# Antibody recognition of an orchid TF-B3 domain

The target is a TF-B3 domain-containing protein from Orchidaceae, the orchid family.

Target sequence: MAKASTKRRNRVSTFFKVMLPGFFNELALPPKFTRNLKGKAYTMATIRDPLGRIWNVEIGGRGETLYFGGEGWMNFVKSLDIGLGFFLLFIHKGKSNFHVKVFDLTACEKEYADEEWYGS

Starting binder, an antibody Fv with heavy chain HC and light chain LC, each numbered sequentially from its first residue: VH: QVQLVQSGAEVKKPGSSVKVSCKASGGPLSDDYNSWVRQAPGQGLEWMGGIIPVFGFTNYAQKFQGRVTITADESTSTAYMELSSLRSEDTAVYYCARSNWRYDNIKFEVWGQGTTVTVSS VL: QSVLTQPPSVSEAPRQRVTISCSGSSSLSGGGGVNWYQQLPGKAPKLLIYYNNERHSGVSDRFSGSKSGTSASLAISGLQSEDEADYYCAAWDNRSKAFVFGGGTQLTVL

Co-folded model of the target and the binder:
């Protein structure tokens, strides 16, 4: 007898991207991940950075490819001092919400200092 | 101050290859992006490609994909560009350029003196 | 063909001001910005302006840049004979995945 319901399918929740030339303007999302956005027309995403700050970035499309972009994306890149060759790990938290980890040219997670964090 | 010093002029026959070197002097070959730009006689500047030396990641202009190979040897502070299957249209001055890239665009801050490559039968 | 369009030449008298235009709907529609390079006769290019209007270290404040929409301009005030050169705009083009230069503008100071 067929089941009355189907267990919700697991989906890609994490992806990484290497910061190759052009990354400052826009960052393409992996096609396998963008299936998670099927049936939704998101135009904006949130990215939580390693300091816990929230960045609003555009989701744009060209053909079938989705991109992070816009002024919010560029401000995020600038604020985190992200450069060529860095790796960014995105963790999807549902809808269009993401957390990010930043790895620099040492291949280690980049340290970010916050004066409110010192002394604990 | 960093200077980029390139190898000398070359005369080549069609169908052969050329490998141009670019040595950083006065400092190490950068952790930054290293690019190659060429200029045919009386023509403008044309970007060919570049490399992120620390990871060896390259990207090439589509026009040169399959004919160009860019490498870097950090132990000698030297970048290389090899162009194969040469044609007369490849006659040009070839420049190496160093880009300091952060969160802004690629900017070519330091340029080599140029290497003239002449392709003639 | 270049995806960035510049006039082939401009001329202006000494001590005057000139502008050099650069346009490209694909290359300049992104947020990455425009660079400007000066190439003196027989020399390698030299960076003047990056990210639209930022002056590179050591560049005279007679040089300034701007960008609006899909157009950019380099302005040179107080023209001197030493400014005679070819000038190139440049930007990253997301569509072609390539760094592109404009065709260049030859400046004559007359």
């Amino acid at each position: 007898m067929a089941k009355a319901s189907t267990k919700r399918r697991n989906r890609v929740s994490t992806f990484f991207k290497v910061m190759l030339p052009g990354f400052f303007n826009e960052l393409a999302l992996p096609p396998k991940f963008t299936r998670n956005l099927k049936g939704k027309a998101y135009t904006m995403a949130t990215i939580r950075d390693p300091l816990g700050r929230i960045w609003n970035v555009e989701i744009g499309g060209r053909g079938e490819t989705l991109y992070f972009g816009g002024e919010g994306w560029m401000n995020f890149v600038k604020s985190l001092d992200i450069g060529l060759g860095f790796f960014l790990l995105f963790i999807h938290k549902g809808k269009s919400n993401f957390h990010v980890k930043v790895f620099d040219l040492t291949a280690c997670e980049k340290e970010y200092a916050d004066e409110e964090w010192y002394g604990s | 101050q960093v200077q980029l010093v390139q190898s000398g002029a070359e005369v080549k026959k069609p169908g052969s290859s050329v490998k141009v070197s670019c040595k950083a002097s006065g400092g190490p070959l950068s952790d930054d992006y290293n690019s190659w730009v060429r200029q045919a006689p009386g023509q403008g500047l044309e970007w060919m490609g570049g490399i992120i030396p620390v990871f060896g990641f390259t990207n090439y202009a589509q026009k040169f994909q399959g004919r160009v190979t860019i490498t870097a040897d950090e132990s000698t502070s030297t970048a290389y560009m090899e162009l194969s299957s040469l044609r007369s249209e490849d006659t040009a001055v070839y420049y190496c350029a160093r880009s300091n890239w952060r969160y802004d665009n690629i900017k070519f801050e330091v340029w080599g003196q140029g290497t003239t490559v002449t392709v003639s039968s | 063909q270049s995806v960035l369009t510049q006039p082939p030449s401009v001329s202006e008298a000494p001590r005057q001001r000139v502008t050099i235009s650069c346009s490209g709907s694909s290359s300049l529609s992104g947020g990455g910005g425009v660079n400007w390079y000066q190439q003196l006769p027989g020399k390698a290019p030299k960076l003047l302006i990056y990210y639209n209007n930022e002056r590179h270290s050591g560049v005279s404040d007679r040089f300034s840049g701007s960008k609006s929409g899909t157009s950019a301009s380099l302005a040179i005030s107080g023209l001197q004979s030493e400014d005679e050169a070819d000038y190139y705009c440049a930007a990253w083009d997301n569509r072609s995945k390539a760094f592109v230069f404009g065709g260049g503008t030859q400046l004559t100071v007359l």

Every structure and every outcome described here is computed, not measured in an experiment.

## HC Y33->S, HC R102->Y and HC Y103->V

The first candidate changes the starting design, which serves as the baseline, with three edits: HC Y33->S in CDR-H1, and HC R102->Y and HC Y103->V in CDR-H3. Together they are predicted to destabilize the complex by a large margin. In the baseline, Y33 lies against target P21 and L84, R102 forms a salt bridge with target D81, and Y103 covers target F24, V77 and K78. The model cannot place any of the three replacements reliably. A likely factor is the loss of aromatic surface and of the positive charge facing D81, though the edits cannot be judged separately. The baseline stays as it is.

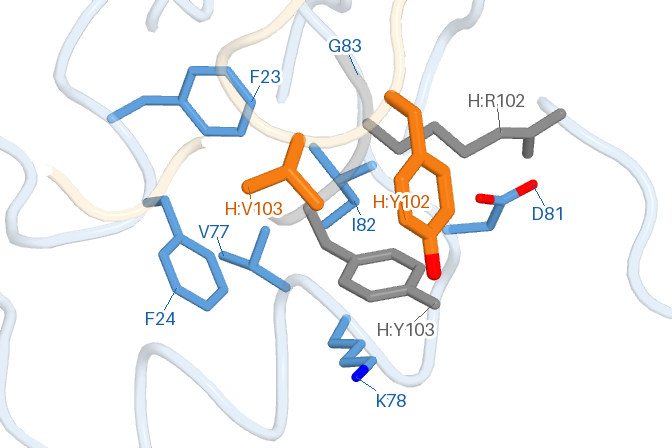
Close-up of HC R102->Y and HC Y103->V near target F24, V77, K78 and D81, with the old side chains in gray, the new ones in orange and the target's residues in blue. Each close-up shows one of several predicted models, with close polar atoms joined by dashes; a bond that most other predictions lack is treated as absent in the text.

## HC Y33->M, HC V54->T and HC F57->Y

This candidate combines HC Y33->M in CDR-H1 with HC V54->T and HC F57->Y in CDR-H2. It comes out level with the baseline in the prediction, so the baseline is kept. M33 only grazes target L84, where Y33 had covered both P21 and L84. T54 still rests on target L105, as V54 did, and its side chain adds a hydrogen bond to that residue's backbone. Y57 leaves V18 and F87 for L20 and L84. Elsewhere, HC N59 loses P21 and LC G31 loses its backbone hydrogen bond to N25. The gains and losses plausibly offset one another.

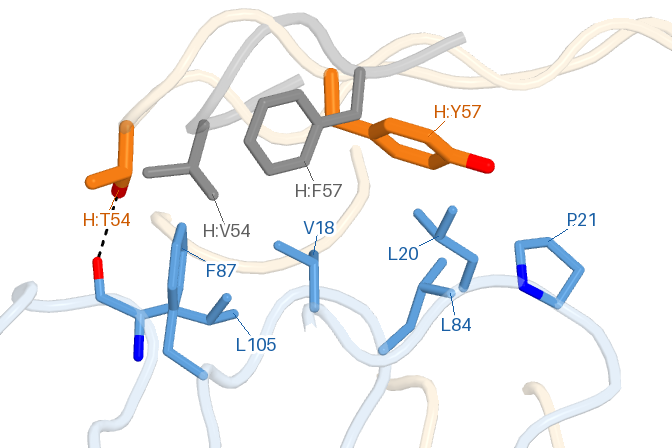
Close-up of HC V54->T and HC F57->Y, with target V18, L20, L84, F87 and L105 drawn.

## HC Y33->K, HC I52->V and LC G31->K

Here HC Y33->K in CDR-H1 and HC I52->V in CDR-H2 are joined by LC G31->K in CDR-L1. The candidate is far less likely to bind than the baseline, by the model, and is dropped. Before the edits, Y33 meets P21 and L84, I52 sits on L84 and G85, and the backbone of LC G31 hydrogen-bonds to target N25. Afterward none of the new residues has a dependable position. Lysine puts a charged chain where a tyrosine had faced proline and leucine, which may be part of the problem, but the three effects cannot be untangled.

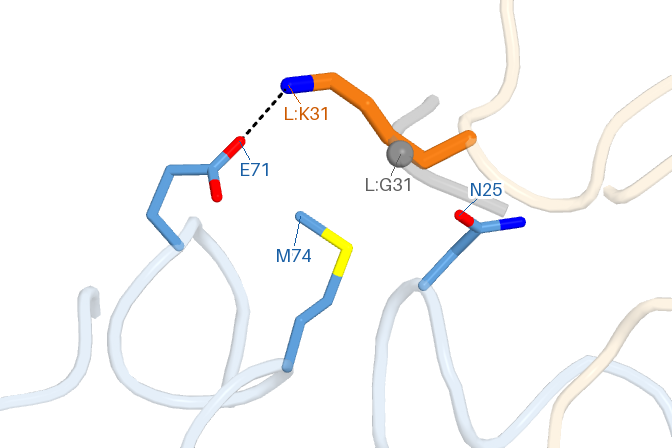
Close-up of LC G31->K beside target N25, E71 and M74.

## LC W92->Y

A single edit, LC W92->Y in CDR-L3, is predicted to stabilize the complex, and it is carried forward into a new baseline. W92 rests on target P21 and G22. Y92 stays in the same place but touches them only lightly. Tyrosine is smaller than tryptophan and carries a hydroxyl group, yet the contacts show a looser fit, not a tighter one, so they do not explain the gain.

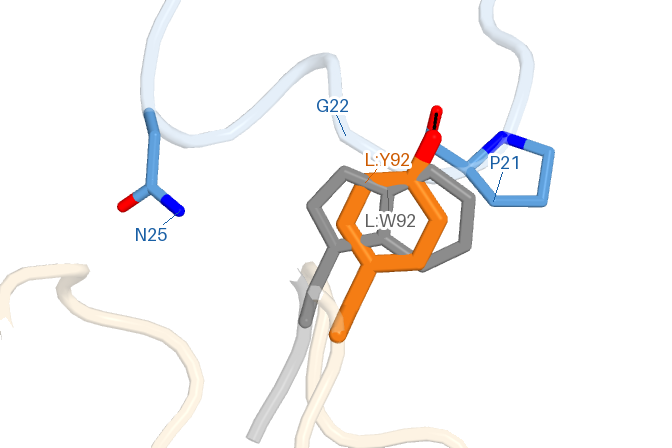
Close-up of LC W92->Y, with target P21, G22 and N25 drawn.

## HC I106->Y

With LC Y92 in place, HC I106->Y in CDR-H3 comes out behind the baseline in the prediction and is not kept. I106 has no lasting contact with the target in this baseline. Y106 brushes G22, F23, F24 and N25, and LC G32 gains a backbone hydrogen bond to N25, but HC D104 no longer rests on F24. The bulkier tyrosine may crowd its neighbors in the loop, so that its own light contacts do not repay the disturbance.

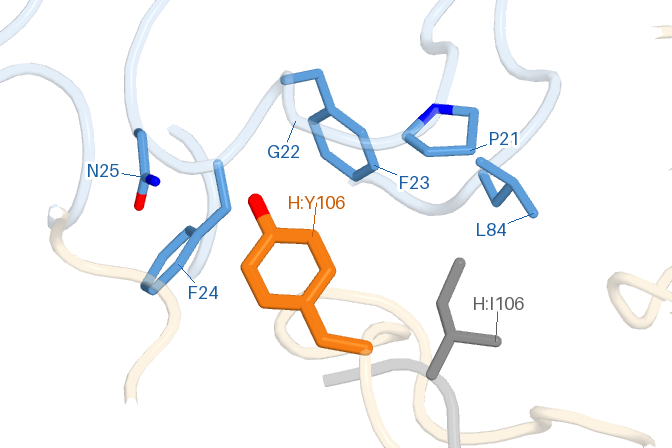
Close-up of HC I106->Y near target G22, F23, F24 and N25.

## LC G31->R

The edit LC G31->R, in CDR-L1, makes predicted binding much weaker, and the baseline stands. What is striking is how good the new contacts look. G31 makes only slight contact with target F24, whereas R31 lies along F24 and M74 and forms a salt bridge with E71. Opposite charges should suit each other here, so the contacts do not account for the poor result. A plausible new salt bridge is no guarantee of a better predicted complex.

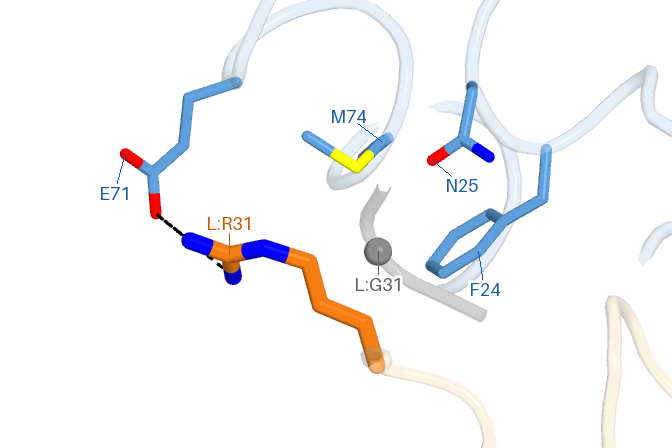
Close-up of LC G31->R, with target F24, E71 and M74 drawn.

## LC G32->M

One position along CDR-L1, LC G32->M is predicted to destabilize the complex severely, and the edit is discarded. G32 makes only slight contact with target F24. The model finds no trustworthy placement for M32. Glycine has no side chain and methionine has a long one, so lack of room is a reasonable inference.

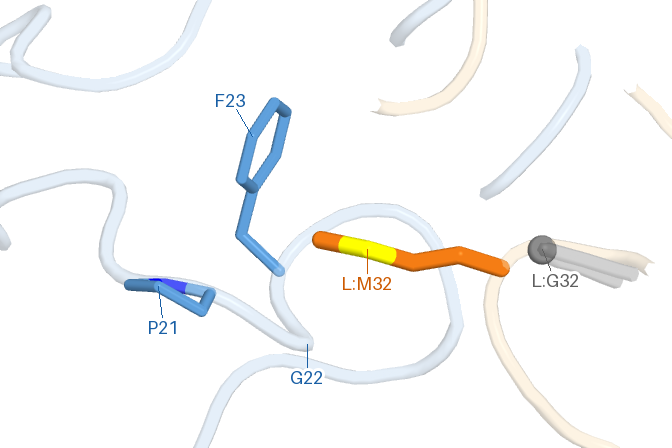
Close-up of LC G32->M near target P21, G22 and F23.

## HC I52->F

In CDR-H2, HC I52->F is far less likely to bind than the baseline, by the model, so I52 is retained. I52 sits on target L84. F52 reaches further, covering L84, G85 and L105, while HC Y103 gains contact with V77. No lost contact accompanies these gains, and the drop remains unexplained by the interface. More hydrophobic coverage does not translate into a better prediction here.

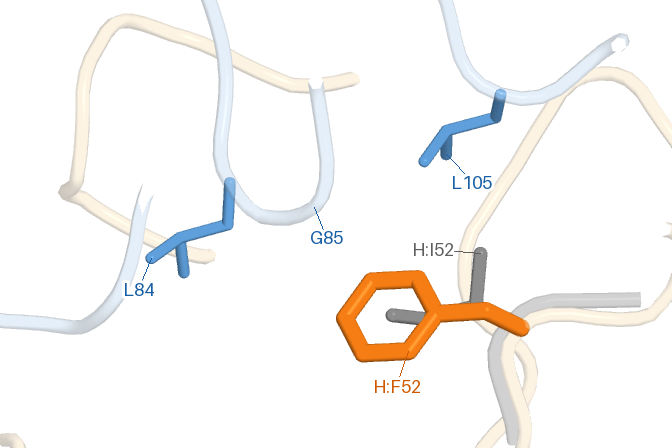
Close-up of HC I52->F with the old binder laid onto the new pose, showing target L84, G85 and L105.

## HC F57->Y, HC E109->G and LC G33->A

This candidate carries HC F57->Y in CDR-H2, HC E109->G in CDR-H3 and LC G33->A in CDR-L1. Predicted binding is weaker than for the baseline, which remains in force. F57 rests on target L20, and Y57 covers L20 and P21. Position 109 has no lasting contact before or after. A33, in place of a glycine that touched nothing steadily, meets F24 and makes a backbone hydrogen bond to N25. The whole binder also shifts: HC F55 gains G85 and HC W101 gains F86 and L105, while HC Y103 loses F24 and K78. With gains and losses mixed, the contacts do not single out a cause.

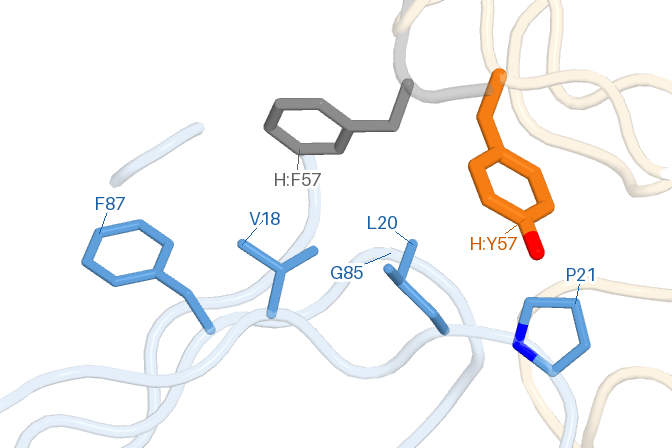
Close-up of HC F57->Y, with target L20, P21, G85 and F87 drawn.

## HC I52->L, LC G32->A and LC K97->D

HC I52->L in CDR-H2 is paired with LC G32->A in CDR-L1 and LC K97->D in CDR-L3. The candidate falls far behind in the prediction, and none of its edits is adopted. In the baseline, I52 sits on target L84, G32 lightly touches F24, and K97 has no steady partner. The model gives no reliable position for L52, A32 or D97. Leucine and alanine are mild replacements, while K97->D reverses a charge, but nothing here shows which edit does the damage.

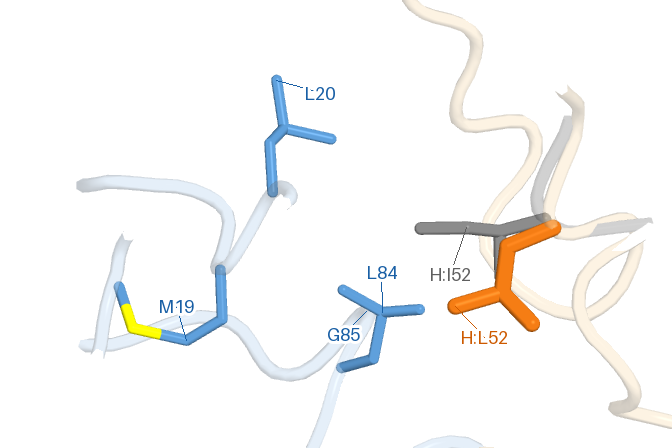
Close-up of HC I52->L, the variant laid onto the earlier design's pose, with target M19, L20, L84 and G85 drawn.

## HC F57->N

Tested alone, HC F57->N in CDR-H2 is predicted to destabilize the complex, and F57 stays. The phenylalanine rests on target L20, and N57 has no lasting contact at all. Asparagine is smaller and polar, so it probably cannot replace the hydrophobic contact with a leucine.

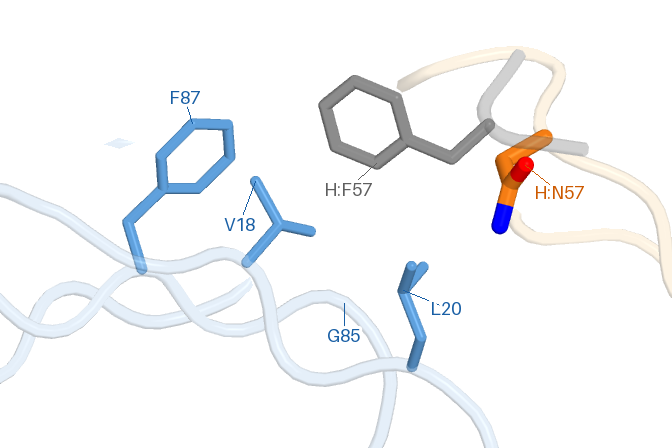
Close-up of HC F57->N near target V18, L20, G85 and F87.

## HC D31->S, HC F57->Y and LC Y92->Q

Three loops change at once: HC D31->S in CDR-H1, HC F57->Y in CDR-H2 and LC Y92->Q in CDR-L3. Predicted binding is much weaker, and the baseline is unchanged. Beforehand, D31 brushes target L105, F57 rests on L20, and Y92 lightly touches P21 and G22. None of the replacements is placed with confidence. Y92->Q removes an aromatic ring beside a proline, which may contribute, but the candidate cannot show that by itself.

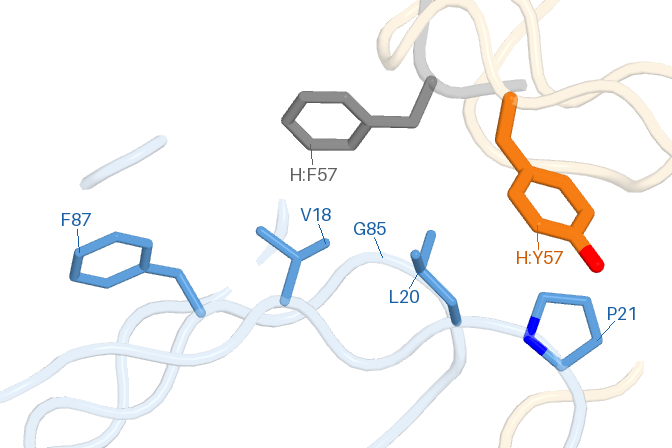
Close-up of HC F57->Y, with target V18, L20, P21 and F87 drawn.

## HC Y103->H

HC Y103->H in CDR-H3 neither stabilizes nor destabilizes the complex appreciably in the prediction, and the baseline is kept. Y103 lies on target F24 and K78. H103 keeps K78, gives up F24, and adds V77 and a hydrogen bond to D81. Around it, HC I106 gains L84 and LC G32 gains a backbone hydrogen bond to N25, but HC W101 loses L84, HC D104 loses F24, and LC R95 comes close to the like-charged R62. Histidine is also a polar ring, which may be why the exchange is roughly even.

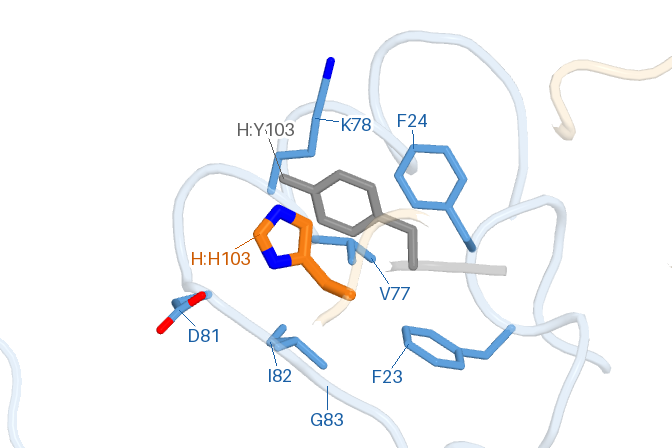
Close-up of HC Y103->H near target F24, V77, K78 and D81.

## HC D104->R, LC G31->R and LC G32->A

HC D104->R in CDR-H3 joins LC G31->R and LC G32->A in CDR-L1. This candidate comes out ahead of the baseline in the prediction, and all three edits are carried forward. D104 rests on target F24, while R104 spreads over F23, F24, V77 and K78. R31 lies on G70, E71 and M74, where G31 had only brushed F24, and A32 lightly touches N25. The binder shifts as well: HC W101 trades L84 for F86 and L105, HC I106 gains L84, and HC Y103 loses F24 and K78. Arginine's length probably helps it cover more surface, but the credit belongs to the combination, since R31 alone fared very poorly.

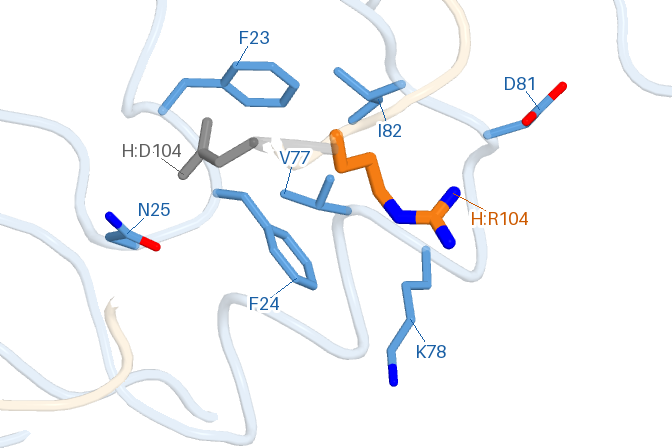
Close-up of HC D104->R, with target F23, F24, V77 and K78 drawn.

## The best design

The best design is this last candidate. It carries LC W92->Y, HC D104->R, LC G31->R and LC G32->A, and is predicted to bind far better than the starting design, with moderate confidence in its interface.

Best design: VH: QVQLVQSGAEVKKPGSSVKVSCKASGGPLSDDYNSWVRQAPGQGLEWMGGIIPVFGFTNYAQKFQGRVTITADESTSTAYMELSSLRSEDTAVYYCARSNWRYRNIKFEVWGQGTTVTVSS VL: QSVLTQPPSVSEAPRQRVTISCSGSSSLSGRAGVNWYQQLPGKAPKLLIYYNNERHSGVSDRFSGSKSGTSASLAISGLQSEDEADYYCAAYDNRSKAFVFGGGTQLTVL

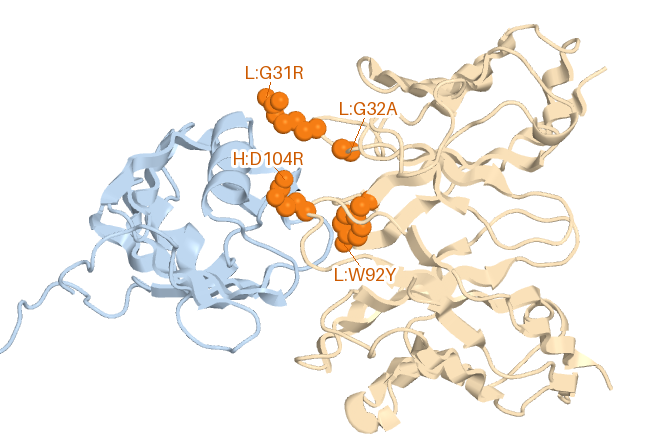
The whole complex, with the target in pale blue, the binder in pale orange and the side chains that differ from the starting design shown as orange spheres.

## What this target wants from a binder

The predictions favor a hydrophobic heavy-chain surface against the target's P21, L84, F87 and L105. At HC 52 they favor isoleucine: phenylalanine alone fares very badly, and valine and leucine appear only in combinations that do the same. At HC 57 an aromatic ring looks preferable to asparagine, with phenylalanine the safest choice, since tyrosine never improves a combination. Tyrosine is also the safest choice at HC 33, where methionine is tolerated in one combination and serine and lysine occur only in very poor ones.

In CDR-H3, keeping R102 opposite the target's D81 is sensible, though its replacement was never isolated. Position 103 accepts tyrosine or histidine, and 106 favors isoleucine over tyrosine. At 104 a long arginine over F23, F24, V77 and K78 belongs to the best combination.

On the light chain, tyrosine is favored over tryptophan at 92, beside P21 and G22. CDR-L1 calls for caution: methionine at 32 is strongly disfavored, alanine there has mixed results, and arginine at 31, near E71, is favored only alongside its partner edits. The predictions advise against adding bulk or charge for its own sake, because richer contacts sometimes accompany a much worse outcome.